# A nanobody against a charged helix and strand edge of a DUF503 protein

The site on this bacterial DUF503 domain-containing protein posed a problem of mixed chemistry. A helix carrying several carboxylates ran beside a strand with branched hydrophobic side chains, and arginines were scattered over both. A binder had to accommodate both signs of charge at close range and repay the cost of stripping water from any polar group it covered.

Target sequence: MVVASQTWELSLHGCASLKQKRSVIRSLRDRLRSKFNVSVAETGLQDVHARALLTIAVVSSDGRLVQSVLDKADRLVEEHGVATIVRVDREVY

Starting nanobody (VHH): QVQLQESGGGLVQAGGSLRLSCAASERIFSVFAIGWFRQAPGREREFLAQIRPYGSITYYAESVKDRTTISRDNAKNTVYLEMNNLNADDTGIYFCAADRRRDRPLTEEADYWGQGTQVTVSS

This is the structural model for those sequences.
Amino acid sequence: MVVASQTWELSLHGCASLKQKRSVIRSLRDRLRSKFNVSVAETGLQDVHARALLTIAVVSSDGRLVQSVLDKADRLVEEHGVATIVRVDREVY
Amino acid sequence: QVQLQESGGGLVQAGGSLRLSCAASERIFSVFAIGWFRQAPGREREFLAQIRPYGSITYYAESVKDRTTISRDNAKNTVYLEMNNLNADDTGIYFCAADRRRDRPLTEEADYWGQGTQVTVSS
Repeated sequence: MVVASQTWELSLHGCASLKQKRSVIRSLRDRLRSKFNVSVAETGLQDVHARALLTIAVVSSDGRLVQSVLDKADRLVEEHGVATIVRVDREVY
Repeated sequence: QVQLQESGGGLVQAGGSLRLSCAASERIFSVFAIGWFRQAPGREREFLAQIRPYGSITYYAESVKDRTTISRDNAKNTVYLEMNNLNADDTGIYFCAADRRRDRPLTEEADYWGQGTQVTVSS
């Protein structure tokens, strides 16, 4: 059994309000859930309209599948175009 | 420990080409920006190029962009620097560097550095 998480710190250029931020984050969460069998949540910086921490978690008996999902999720977020990835932290438990 | 290891240095004739390799751990290769610096004798370390995971986003120093290519091989967790039309000013120690920060060019404050590989250009 492999459990892993991946957290993106995002910069949300052009978001002037928490309302605009919530729309961008909802779009990212929805896309991640539609493409991957992962749990997704905003896990920090909730009160900062120009920044967010977005975390996914994945579990599988196949560690290569876990790595593949995390890599593809990172590509999806990178290519989204509205948020800029400041940094990424990946943890395997 | 995360590890970066350069290879491919050595003696090159002027007008020739180099191809350097930076082997990275799977974790660094997957999520870090990875790039190259060089340090000529008596000079400060100089940024050359960097590449980000996915999307093939690359950045080059203006002084070398006309003759330099950075690339990655996902099967080998390796980043390559290729430079053509070498001259004596290209002599120095070439370093691979990696940084968790992906929203800016690499700097001297990068998280991880290789030991460096010597490139010497002879006339």

Every structure and binding outcome here was predicted by computation, and none was measured. Residues were numbered sequentially along each chain, without an antibody numbering scheme. Each step made one mutation in the baseline, the best design up to that point.

## The CDR3 loop and CDR2 along the helix

Arg102→Pro in CDR3 was predicted to be unfavorable for binding. The arginine had formed salt bridges with target Asp74 and Glu78, rested against Ile85 and Val88, and shared a backbone hydrogen bond with Val86, tying helix and strand together. The variant could not be placed reliably. Proline has neither a charge nor a backbone NH, and either loss could have contributed. Arg102 stayed.

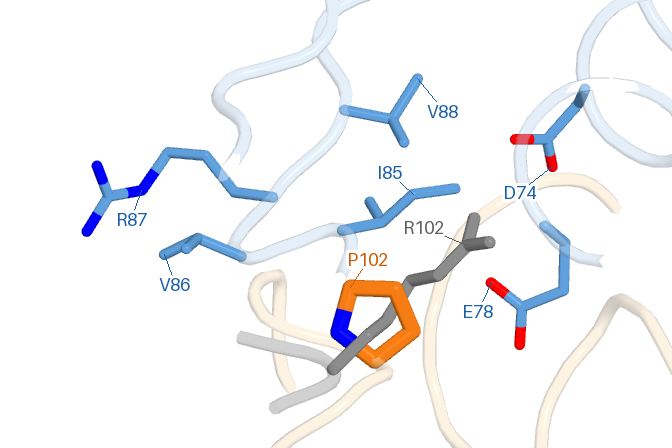
Arg102→Pro overlaid on the baseline pose near target Asp74, Glu78 and Val86, with the old side chain gray, the new one orange and target residues blue. Only one of the repeated predictions is pictured each time, with dashes for its possible hydrogen bonds; the text goes by what most predictions agree on, which may be fewer bonds.

With Gly55→Glu in CDR2, the binder was predicted to hold the target much as the baseline did. Glycine had made no lasting contact, while the glutamate lay near the like-charged target Glu78. Any repulsion apparently cost little, but nothing was gained and the mutation was set aside.

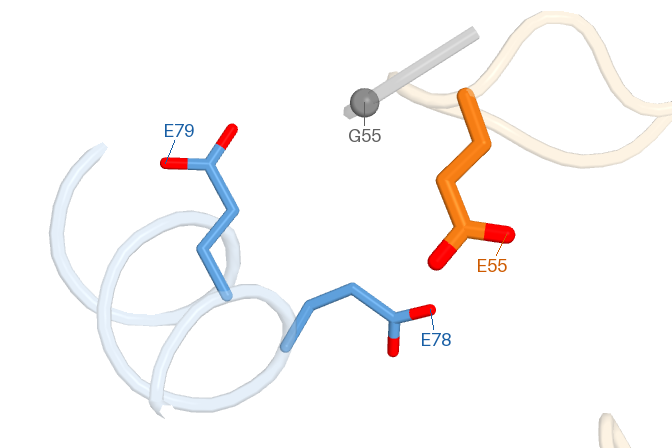
Gly55→Glu beside target Glu78 and Glu79.

Given Arg52→Asn, the binder was expected to bind better. This CDR2 arginine had formed a salt bridge with target Glu78, whereas asparagine made no consistent contact, so the contacts alone did not explain the gain. One possibility was relief of charge crowding, since binder Arg102 also paired with Glu78. Asn52 entered the baseline.

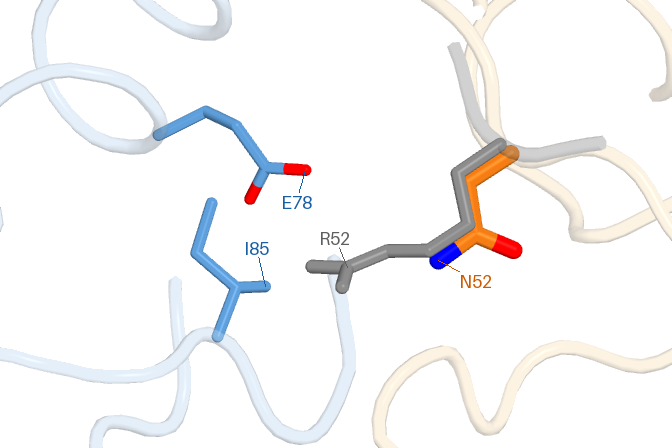
Arg52→Asn with target Glu78 and Ile85.

When Arg102→Ile was introduced into this baseline, predicted binding declined sharply, and no dependable pose emerged. Isoleucine might have suited target Ile85 and Val88, but it had no way to replace the salt bridges to Asp74 and Glu78. It was discarded.

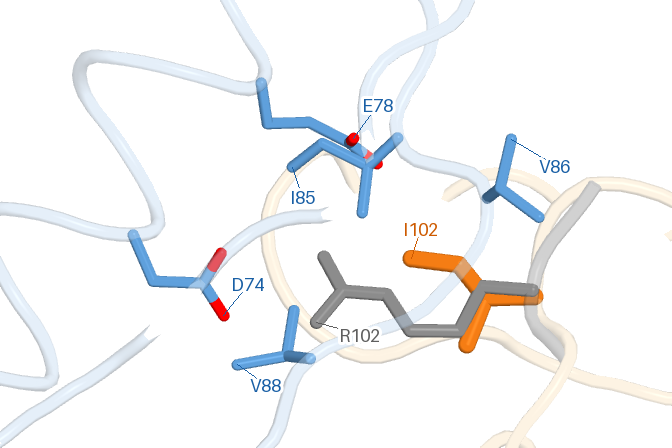
Arg102→Ile overlaid on the baseline pose, with target Asp74, Glu78, Ile85 and Val88.

Tyr54→Arg in CDR2 was computed to be favorable. Tyrosine had lain against target Asp74, Arg75 and Glu78, hydrogen bonding to Asp74 and the backbone of Asp71. Arginine covered the same residues, extended the packing to Asp71, formed salt bridges with both aspartates and made a backbone hydrogen bond to Arg75. Binder Ser56 also gained a hydrogen bond to target Glu78.

The two aspartates sat about one helical turn apart, a spacing suited to a broad guanidinium group, and this pairing probably outweighed the nearby positive charge of target Arg90. Arg54 was carried forward.

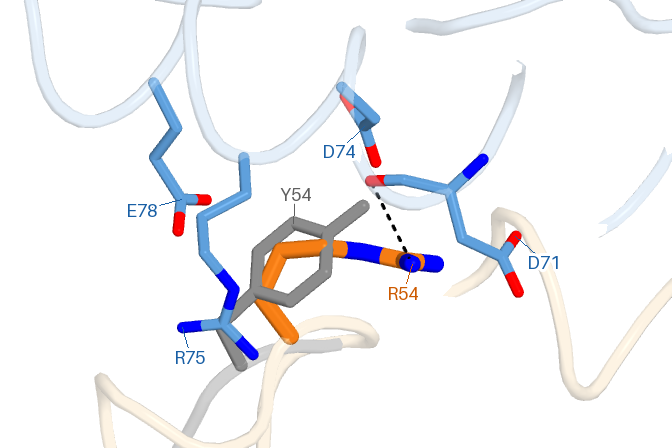
Tyr54→Arg against target Asp71, Asp74, Arg75 and Glu78.

## CDR3 along the strand edge

As for Arg100→Met, the modelled binder held the target far more loosely. In this baseline, Arg100 had only grazed target Val86 and Arg87. Methionine settled against Arg87 and Asp89 and made a backbone hydrogen bond with Val88.

The helix contacts shifted too. Binder Ser30 gained a hydrogen bond to target Asp71, and binder Val31 met target Asp74. Binder Arg54 picked up a salt bridge to target Glu78 but lost its bridge to Asp71 and its packing on both aspartates. That rearrangement may have cost more than the new contacts returned, and Arg100 was retained.

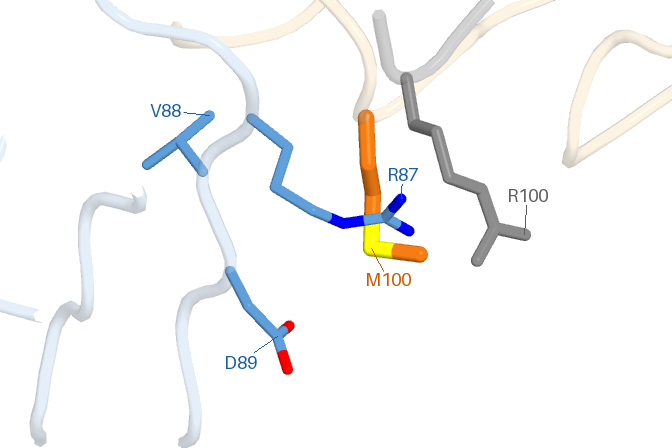
Arg100→Met with target Arg87, Val88 and Asp89.

A binder given Asp103→Asn was expected to bind far worse. Aspartate had leaned on target Val86, and the similarly sized amide left the complex without a trustworthy model. That packing did not explain so large a loss, though the negative charge might have helped organize the arginine-rich CDR3. Asp103 stayed.

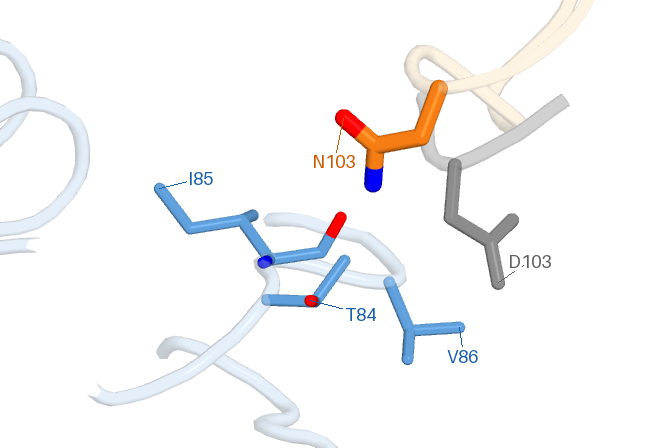
Asp103→Asn overlaid on the baseline pose, with target Thr84, Ile85 and Val86.

On introducing Arg102→Phe, computed binding fell steeply and the binder's placement became uncertain. The ring offered a hydrophobic surface for the target strand but no charge for Asp74 and Glu78, suggesting that bulk could not stand in for arginine. The baseline was unchanged.

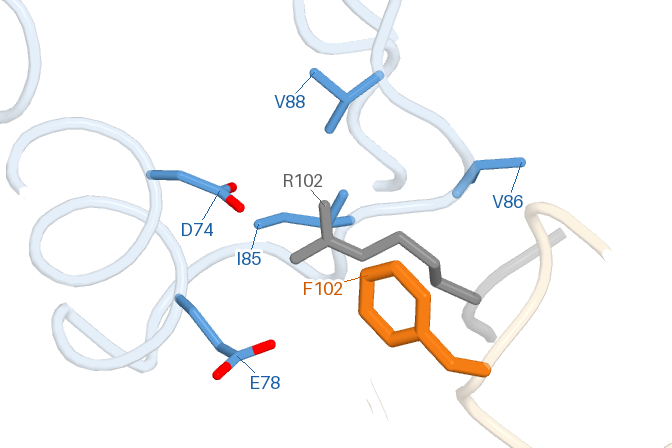
Arg102→Phe overlaid on the baseline pose, with target Asp74, Glu78, Ile85 and Val88.

Arg101→Tyr was predicted to be strongly unfavorable. Arginine had packed against target Val86 and Arg87 despite sharing the latter's charge, and the tyrosine variant found no convincing pose. Removing an apparent repulsion did not help, perhaps because a long, flexible side chain fitted here better than a rigid ring. Arg101 was kept.

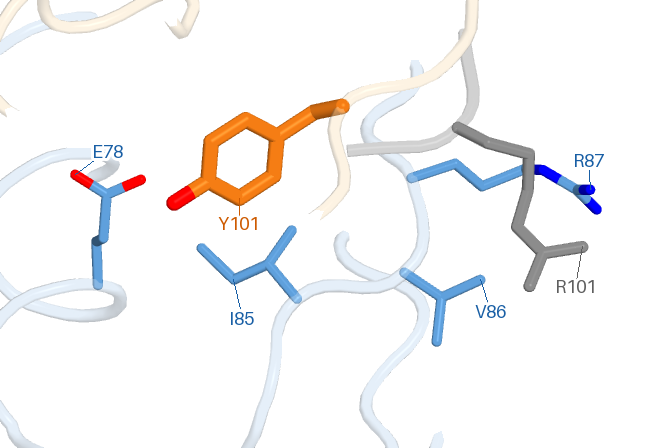
Arg101→Tyr overlaid on the baseline pose, with target Glu78, Ile85, Val86 and Arg87.

With Arg102→Tyr, the binder was modelled as binding far more loosely, and its position was unresolved. A hydroxyl can hydrogen bond to a carboxylate, but it was presumably a poor substitute for salt bridges to both target Asp74 and Glu78. The mutation was dropped.

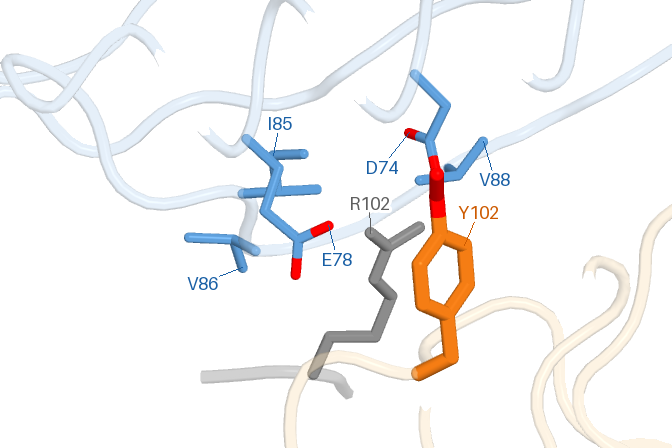
Arg102→Tyr near target Asp74, Glu78, Ile85 and Val88.

## CDR2 and CDR1 around target Asp71

Given Arg54→Lys, the binder was expected to bind far worse. Arginine had spanned target Asp71 and Asp74 while lying along the helix, and lysine gave no reliable arrangement. Because the charge was preserved, the result pointed to the flat shape and multiple hydrogen bond donors of the guanidinium group. Arg54 remained.

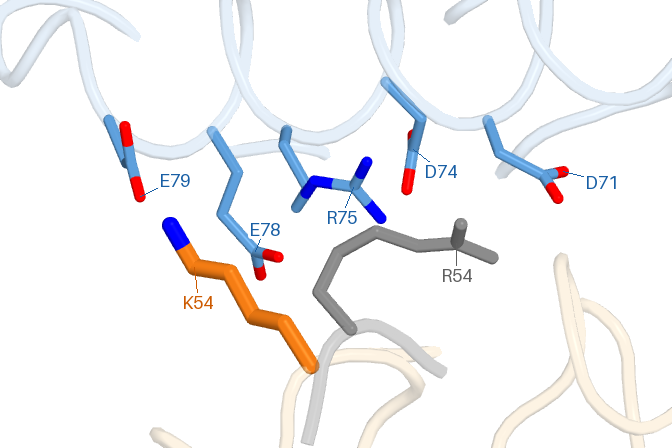
Arg54→Lys with target Asp71, Asp74, Arg75 and Glu78.

When Ser30→Arg was introduced into CDR1, predicted binding improved. Serine had only brushed target Asp71, Asp74 and Arg90. The longer arginine packed against Gln67 and formed a salt bridge with Asp71, which binder Arg54 also engaged. This added reach along the helix seemed worth the approach to the like-charged target Arg90. Arg30 joined Asn52 and Arg54 in the baseline.

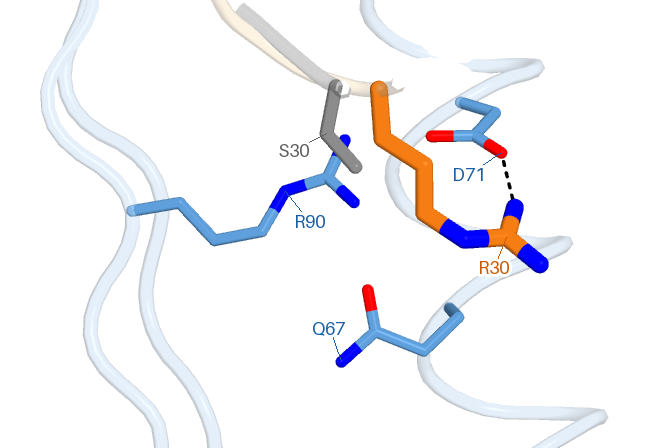
Ser30→Arg with target Gln67, Asp71 and Arg90.

## The length of CDR3

Arg102→Thr was computed to be strongly unfavorable, with no secure placement on the target. Threonine is short and neutral, so it probably could not stretch from the target strand to Asp74 and Glu78 as arginine had. It was not adopted.

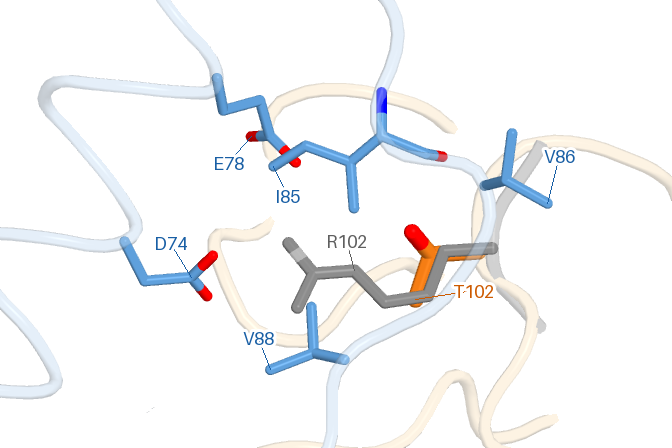
Arg102→Thr overlaid on the baseline pose, with target Asp74, Glu78 and Val86.

For Leu106→Ser, predicted binding was about as tight as the baseline's. Neither side chain made a persistent contact with the target, which fitted the tolerance for swapping a hydrophobic residue for a small polar one. Leu106 was left in place.

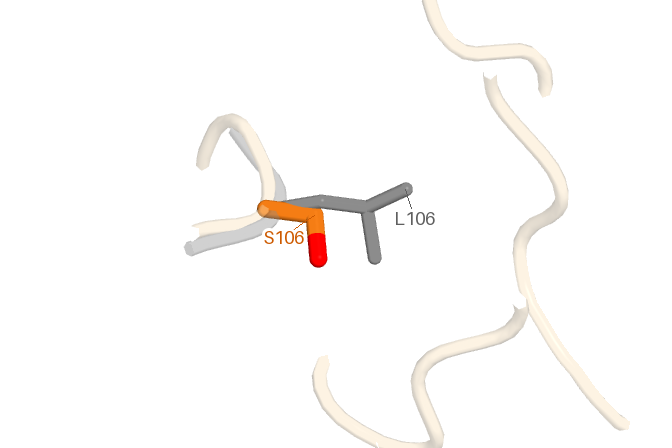
Leu106→Ser, with no target residue close enough to be drawn.

A binder given Arg101→Gln was expected to bind worse. Glutamine traded the packing against target Val86 and Arg87 for a hydrogen bond to Arg87, and binder Arg54 now lay near the positive charge of target Arg75. As with tyrosine, the arginine's fit along the strand appeared to matter more than relief from repulsion. The baseline kept Arg101.

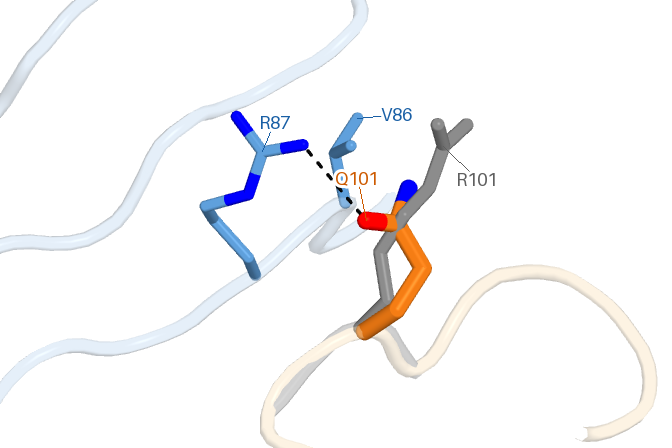
Arg101→Gln beside target Val86 and Arg87.

Once Asp103→Gln was introduced, modelled binding dropped sharply and no credible pose remained. The aspartate's contact with target Val86 again offered little explanation. Both neutral amides had now fared badly, consistent with a role for the carboxylate in shaping the loop, and Asp103 was retained.

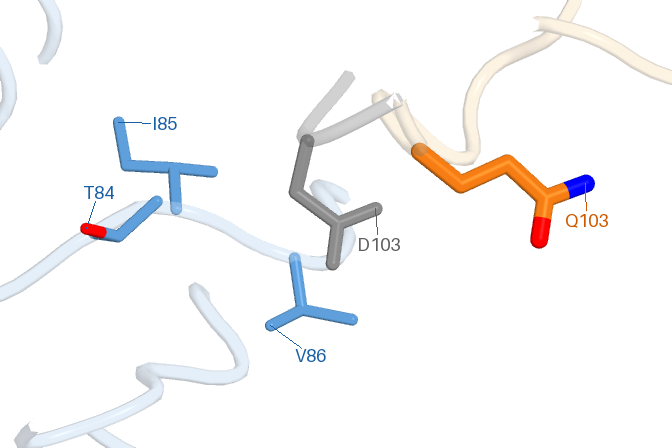
Asp103→Gln with target Thr84, Ile85 and Val86.

## The carboxylates of helix and strand

Arg54→Ser was predicted to be unfavorable. Serine still touched target Arg75 and made a hydrogen bond to Glu78, but the salt bridges to Asp71 and Asp74 disappeared, as did the bond from binder Ser56 to target Glu78. A small polar group apparently could not make up for arginine's coverage of the helix, and Arg54 stayed.

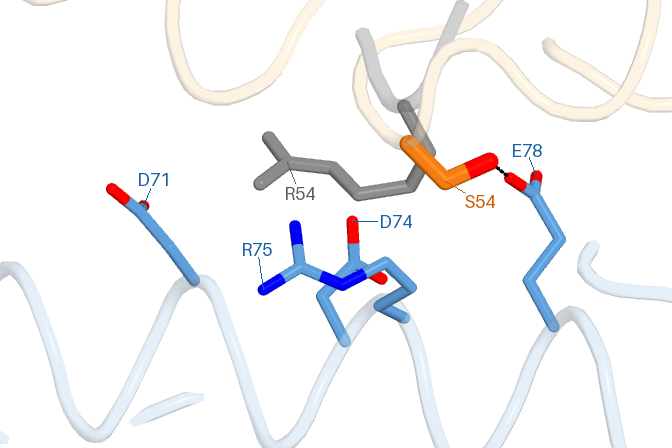
Arg54→Ser against target Asp71, Asp74, Arg75 and Glu78.

With Arg102→Ser, the binder was computed to hold the target far more loosely and could not be positioned with confidence. Serine lacked the charge for target Asp74 and Glu78 and probably the length to cover Ile85 and Val88. The baseline stood.

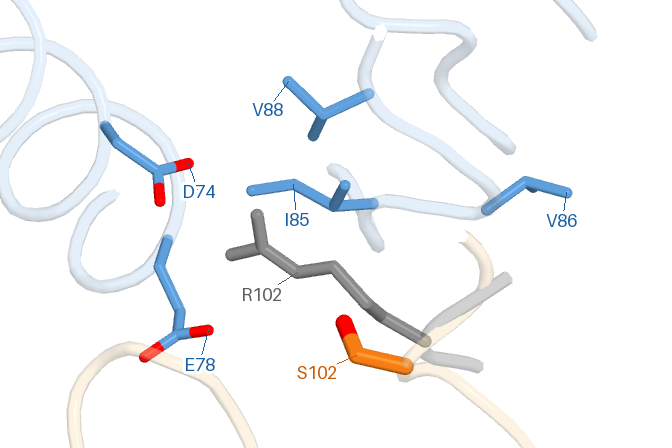
Arg102→Ser overlaid on the baseline pose, with target Asp74, Glu78, Ile85 and Val88.

Given Arg100→Lys, the binder was expected to bind about the same. In this baseline, arginine rested on target Arg87 and formed a salt bridge with Asp89. Lysine kept the bridge and packed against Asp89 itself. Taken with the methionine result, this suggested that positive charge mattered here more than exact shape. Arg100 was kept.

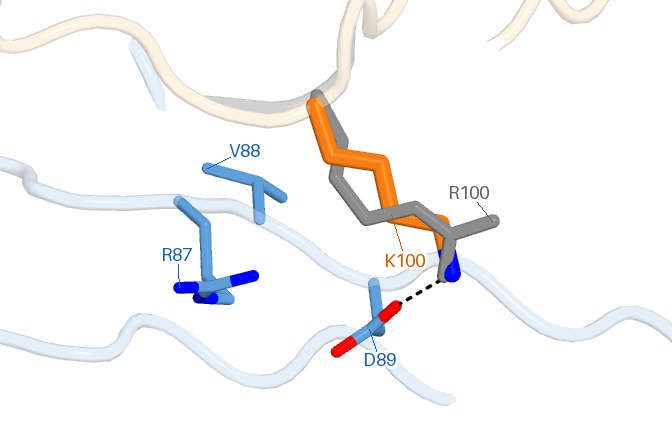
Arg100→Lys with target Arg87, Val88 and Asp89.

## The whole interface

The best design carried Ser30→Arg + Arg52→Asn + Tyr54→Arg. It was predicted to bind far better than the starting nanobody, and its interface was modelled with confidence.

Final sequence: QVQLQESGGGLVQAGGSLRLSCAASERIFRVFAIGWFRQAPGREREFLAQINPRGSITYYAESVKDRTTISRDNAKNTVYLEMNNLNADDTGIYFCAADRRRDRPLTEEADYWGQGTQVTVSS

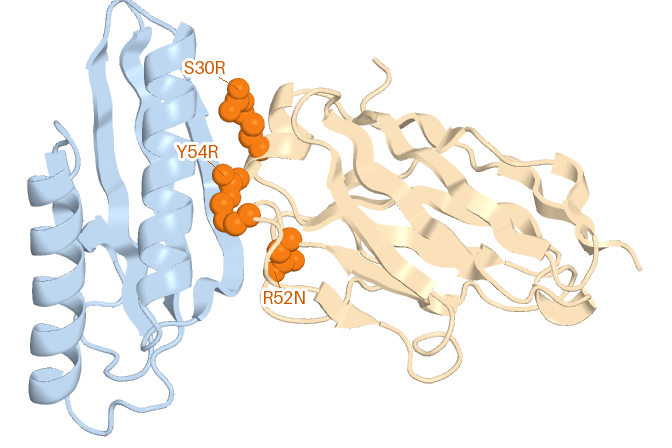
The final complex, with the target pale blue, the binder pale orange and the side chains that differ from the start as orange spheres.

The predictions favored a binder that met the target helix's carboxylates with well-placed arginines: Arg30 at target Asp71, Arg54 across Asp71 and Asp74, and Arg102 across Asp74 and Glu78. Binder Arg102 also packed on the target strand and hydrogen bonded to its backbone, and none of the neutral replacements tried matched it. At position 54, even lysine fell far short. More positive charge was not always preferred, since asparagine outperformed arginine at position 52.

Along the strand, the predictions favored arginine or lysine at binder position 100, facing target Asp89, along with arginine at 101 and aspartate at 103. The mutations tried at binder positions 55 and 106 made little difference. The changes to avoid, by these predictions, were neutralizing any of binder residues 100 to 103 and giving up Arg54, even where a nearby like charge made an arginine look misplaced.